# Side-chain substitutions in a nanobody against an AlpA family regulator

The nanobody studied here covers three parts of its target, an AlpA family transcriptional regulator from Burkholderiales: the extended N-terminal segment, a loop further along the chain, and a helical surface near the C terminus. All structures are computed, and every outcome rests on a prediction of the interface rather than a measured affinity.

Target sequence: MNPPTQITYPAGALLRVSQICRNTKTGQPGLLPINRATWYKWIAAGRVPEGRKLGEKTTVWPIEQVLNIGHAADA

Starting nanobody: QVQLQESGGGLVQAGGSLRLSCAASGTIDGIIYQGWYRQAPGKEREFVATIFSFGRPDYADSVKGRFTISRDNAKNTVYLQMNSLKPEDTAVYYCAVLITGGEITLYWGQGTQVTVSS

Numbering runs sequentially along each chain, without an antibody scheme. Each mutant is built from, and compared with, the best design so far, called the working design.

## F52→W

The F52→W mutant is a stronger predicted binder than the starting design. In CDR2, phenylalanine only grazes target L32, P33 and I69, whereas tryptophan packs against L32 and P33. The larger ring probably reaches this nonpolar patch more easily. W52 is kept.

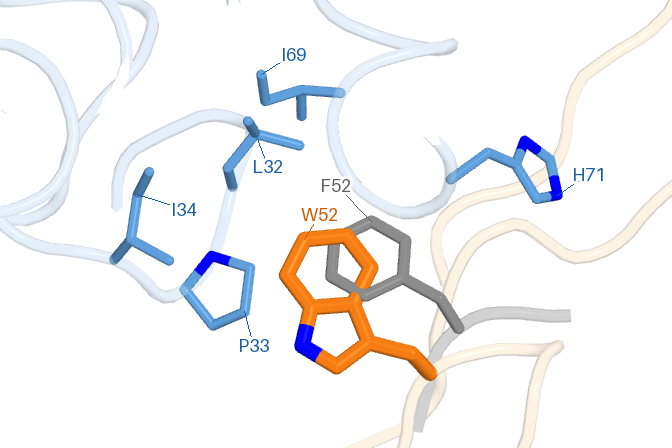
F52→W beside target L32, P33 and I69, with the old side chain gray, the new one orange and target residues blue. In every panel, a dashed line is a polar contact in that particular model; the text counts only contacts that most of the models share.

## L98→M

With L98→M in CDR3, the modelled interaction gains a great deal of strength. Leucine contacts target L31, and the longer, more flexible methionine reaches target Y9 as well.

Other binder residues shift too. Y33 moves its hydrogen bond from the backbone of target L31 to that of G30, Y37 and R45 engage target G27, and E44 leaves target T26. The benefit may therefore include a better seating of the whole loop. M98 is kept.

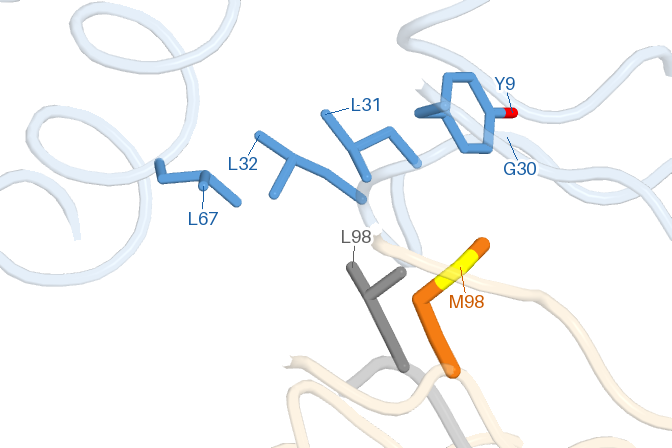
L98→M near target Y9, L31 and L67.

## T50→Q and I104→F

The effect of T50→Q with I104→F is a large drop in predicted binding. In CDR2, Q50 rests on target P33 as threonine did. In CDR3, F104 retains the backbone hydrogen bond to target Y9 but trades packing on Y9 and L31 for A11 and E64. Binder Y33 also loses its packing on target L32 and P33. The ring may be too bulky, though either substitution could be responsible. Both are discarded.

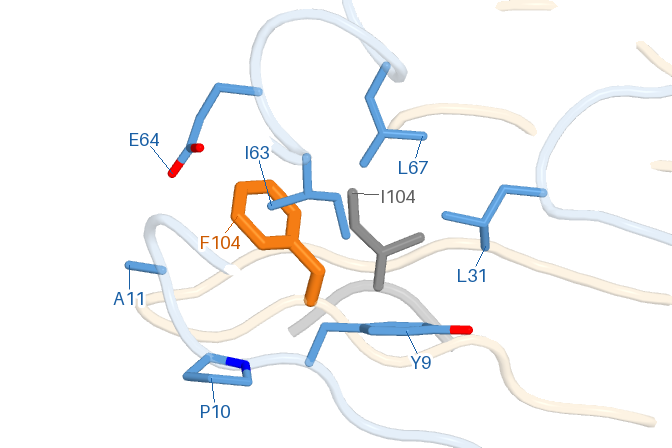
I104→F among target Y9, A11, L31, I63, E64 and L67.

## G102→A and L106→S

Combining G102→A and L106→S in CDR3 gives a far weaker predicted binder. Position 102 only brushes target A11 either way. S106 keeps the backbone pairing with target I7 and adds a hydrogen bond there, but gives up leucine's packing on I7 and P29. Binder M98 also loses target Y9. Lost nonpolar contact is a plausible cause, as is the loss of glycine's flexibility. Neither substitution is kept.

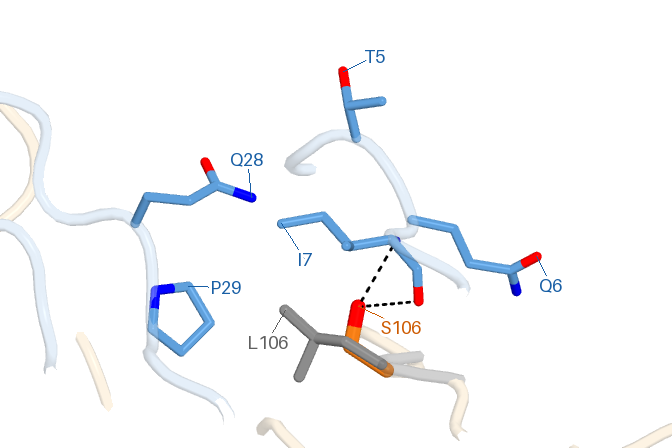
L106→S beside target I7 and P29.

## I31→L and I32→L

The modelled interaction gains strength with I31→L and I32→L in CDR1. Binder position 31 has no steady contact before or after. Position 32 skims target L31, L32 and L67, adding only a light touch on H71. These contacts do not explain the gain, and both leucines enter the working design.

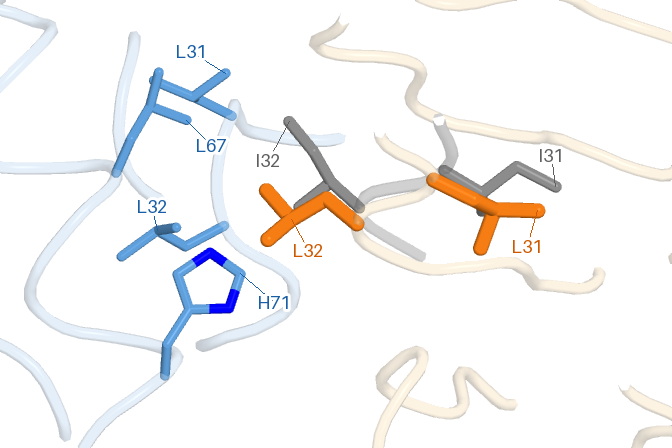
I31→L and I32→L near target L31, L32, L67 and H71.

## Y33→F

Y33→F sharply reduces predicted binding, and the complex can no longer be modelled with confidence. This CDR1 tyrosine packs on target L32 and P33 and hydrogen-bonds to the G30 backbone. Phenylalanine lacks only the hydroxyl, which suggests that this bond anchors the loop. Y33 stays.

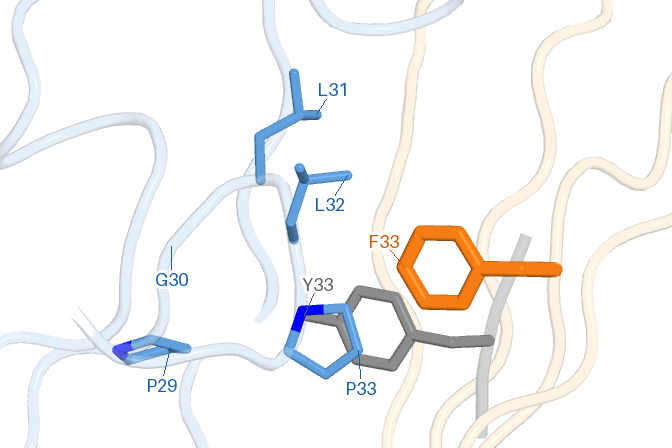
Y33→F beside target G30, L32 and P33.

## T105→E and Y107→V

The mutant carrying T105→E and Y107→V is expected to bind far more weakly. Both CDR3 residues originally lie against target Q6. Glutamate moves to target T8, and the small valine scarcely reaches Q6. Binder E103 loses target T8, and binder Y37 loses G27. The grip on the N-terminal segment appears to loosen, though the two effects cannot be separated. Both are rejected.

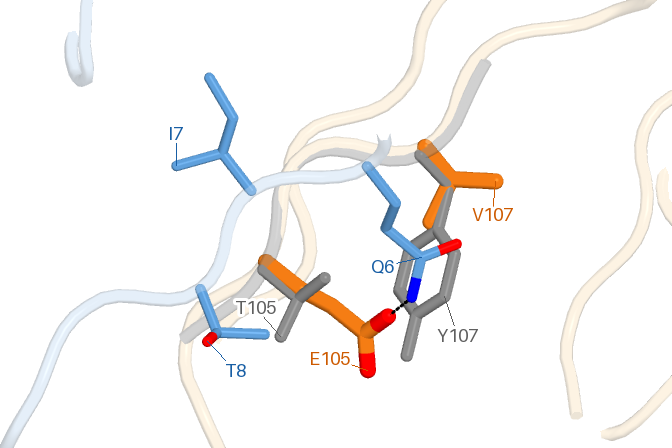
T105→E and Y107→V along target Q6, I7 and T8.

## M98→L

Under the reversion M98→L, the computed interaction loses much of its strength. Leucine holds target L31 but not Y9. Binder Y33 returns its hydrogen bond to target L31, and binder Y37 and R45 lose contacts with target G27. Added packing by binder L32 and Y33 does not compensate. This mirror of the earlier result supports methionine, which stays.

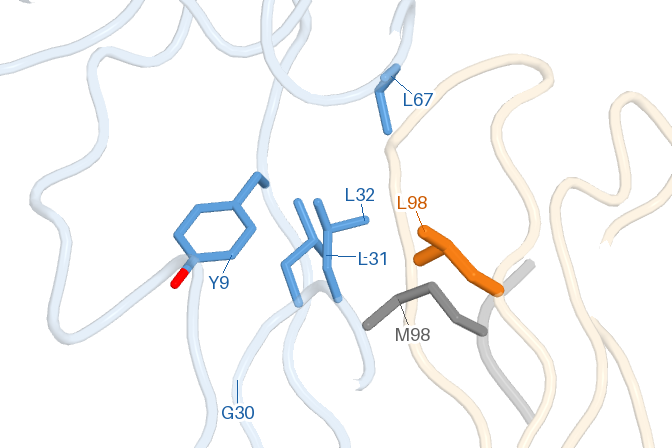
M98→L near target Y9, G30 and L31.

## D58→N

The predicted effect of D58→N is a severe loss of binding, with no reliable arrangement of the complex. This CDR2 aspartate forms a salt bridge with target R22. Asparagine is similar in size but neutral, so the charge is probably what matters. D58 stays.

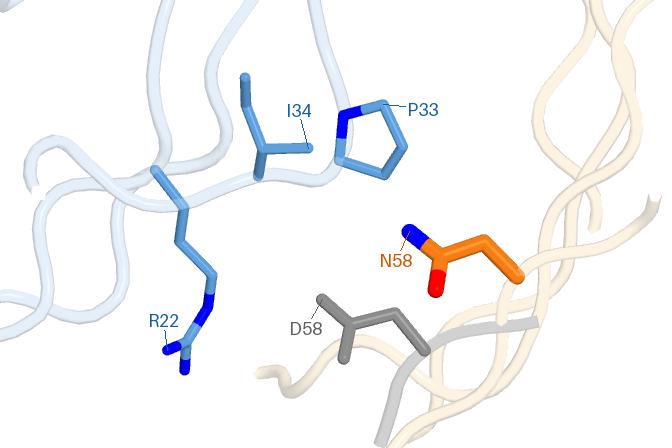
D58→N beside target R22 and P33.

## M98→L and E103→T

Pairing M98→L with E103→T in CDR3 yields a far weaker predicted binder. Position 98 again loses target Y9, and binder Y37 loses target G27 and P29. Glutamate at 103 packs on target T8, while the shorter threonine only grazes T8 and Y9. Because M98→L alone is so costly, little can be concluded about T103. Neither is kept.

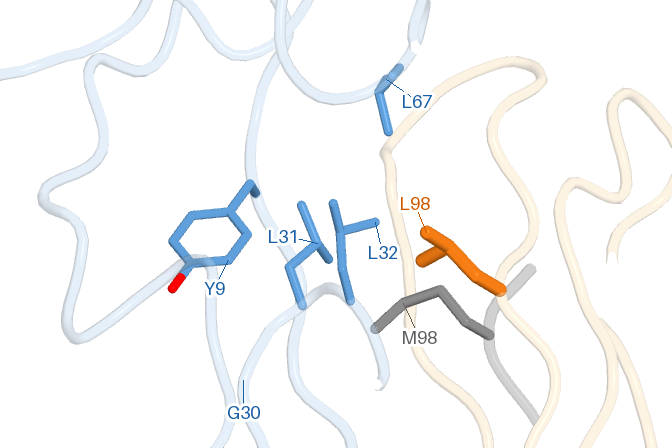
M98→L beside target Y9, L31 and L32.

## F54→L and I104→P

With F54→L and I104→P, the modelled interaction grows stronger. In CDR2, L54 still packs on target D74 and adds a hydrogen bond to it through its own backbone. Binder W52 now packs on that aspartate too, and binder S53 hydrogen-bonds to it.

In CDR3, proline retains the backbone bond to target Y9 and the packing on Y9, I63 and L67, while adding L31. A closer CDR2 fit, a stiffer CDR3 or both could account for the gain. Both are carried forward.

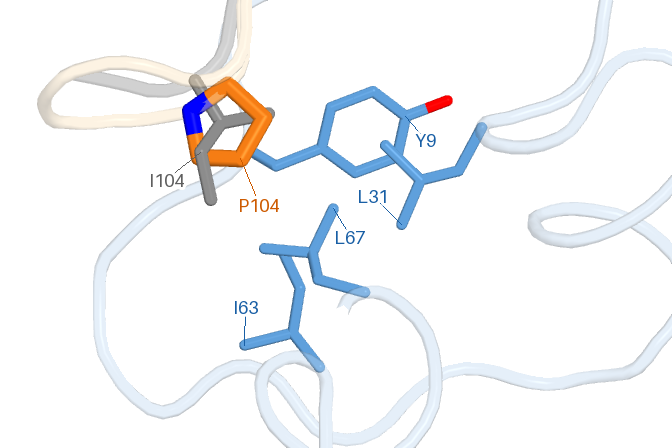
I104→P among target Y9, L31, I63 and L67.

## L54→F and Y107→K

Together, L54→F and Y107→K reduce predicted binding. Phenylalanine packs on target A73 and D74 but loses the backbone hydrogen bond to D74, and binder W52 and S53 also let go of that residue. K107 keeps the packing on target Q6 and adds a hydrogen bond. The pattern suggests that leucine suits the D74 site better, although lysine may share the blame. The working design is unchanged.

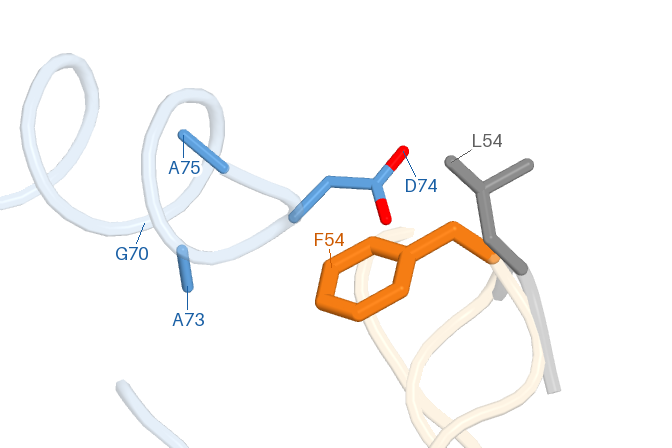
L54→F near target A73 and D74.

## P104→V

The P104→V mutant is about equal to the working design in predicted binding. Valine keeps the backbone bond to target Y9 and packs on Y9 and I63, but not L31 or L67. Binder E103 also loses target P10 and A11. These losses cost little, so proline's rigidity seems dispensable. With no gain from valine, P104 stays.

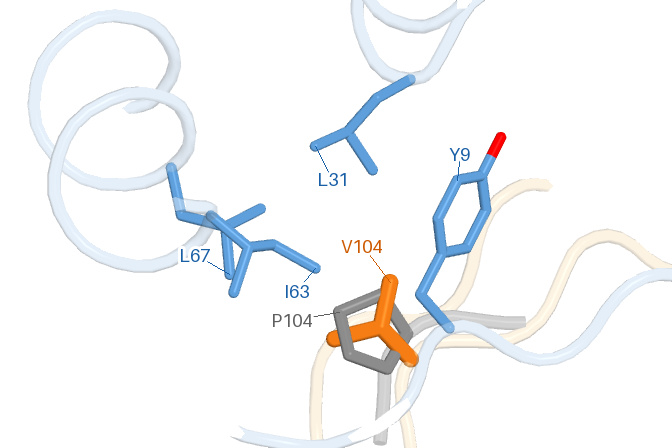
P104→V among target Y9, L31, I63 and L67.

## L32→W

The computed interaction loses strength with L32→W in CDR1. Leucine touches the target only lightly, while tryptophan packs on target L32, L67 and G70. However, binder T100 loses target L67, T105 loses T8, and V92 loses M1. The large ring may win its contacts by displacing CDR3. Leucine is retained.

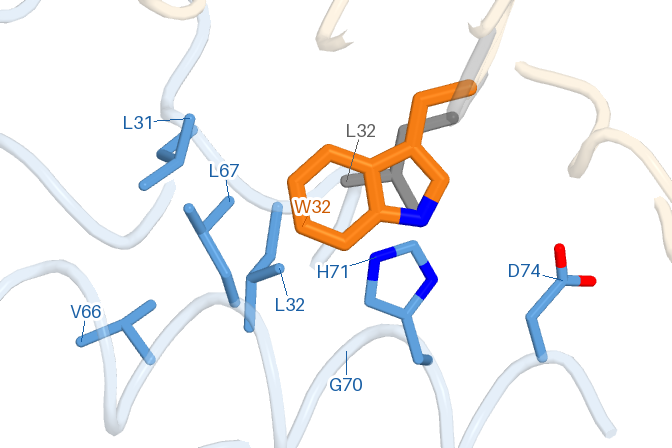
L32→W near target L32, L67 and G70.

## Y33→L

Y33→L greatly reduces predicted binding and leaves no dependable model of the complex. Leucine is hydrophobic but cannot reproduce tyrosine's hydrogen bond to target G30, and it offers no ring to target L32 and P33. The result agrees with that for phenylalanine, and Y33 stays.

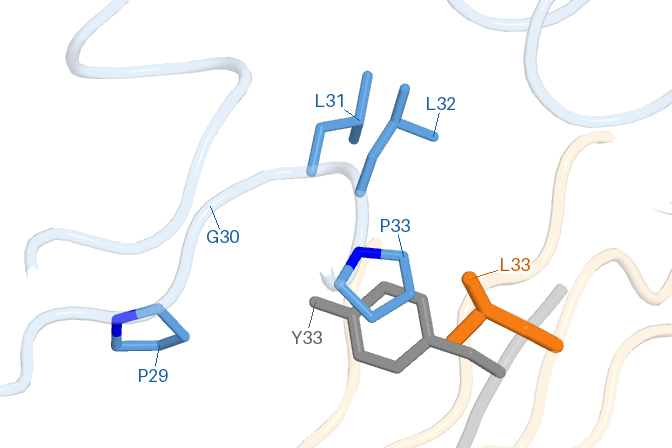
Y33→L beside target G30, L32 and P33.

## Y33→T and T105→E

The mutant with Y33→T and T105→E is predicted to bind far more weakly, again without a confident placement. Threonine has a hydroxyl, but probably too short a reach for target G30. Glutamate replaces a threonine that packs on target Q6 and T8 and hydrogen-bonds to T8. The change at 33 could explain the loss alone, and T105→E is never tested singly. Both are discarded.

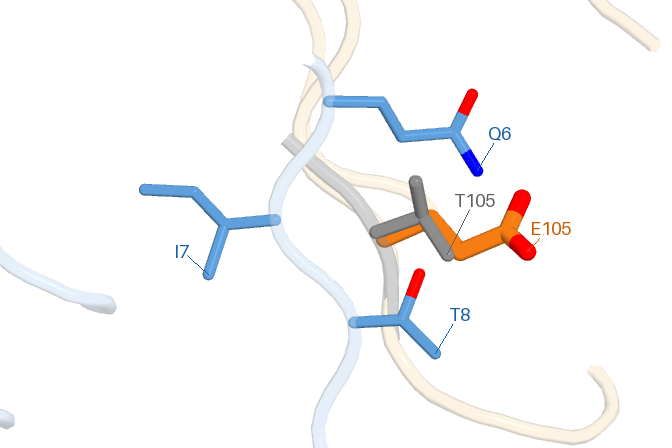
T105→E along target Q6, I7 and T8.

## The resulting design

The best design carries I31→L, I32→L, F52→W, F54→L, L98→M and I104→P. Its interface is modelled with confidence, and its predicted binding is far stronger than at the start.

Final nanobody: QVQLQESGGGLVQAGGSLRLSCAASGTIDGLLYQGWYRQAPGKEREFVATIWSLGRPDYADSVKGRFTISRDNAKNTVYLQMNSLKPEDTAVYYCAVMITGGEPTLYWGQGTQVTVSS

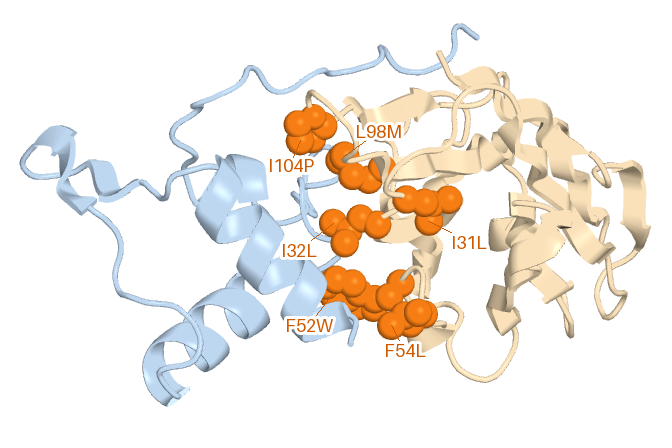
The final complex, with the target pale blue, the binder pale orange and side chains that differ from the start as orange spheres.

## What this target wants from a binder

The predictions favor two precise polar anchors: tyrosine at binder position 33, bonded to the backbone of the target's G30 loop, and a negative charge at 58, facing target R22. At 98 they clearly prefer methionine, packed on target L31, to leucine. In CDR2 they favor tryptophan at 52 against target P33 and the helix, with leucine at 54 beside target D74, though the evidence for that leucine comes from paired substitutions.

Along the target's N-terminal segment, the models pair the backbones of binder 104 and 106 with target Y9 and I7. A compact nonpolar residue, proline or valine, suits 104. T105, L106 and Y107 are best left in place, although each is tested only in combination.

The predictions argue against removing the hydroxyl at 33, neutralizing 58 or enlarging 32 to tryptophan, and less certainly against phenylalanine at 104. A new local contact can come at the expense of contacts elsewhere, so each substitution needs judging across the whole interface.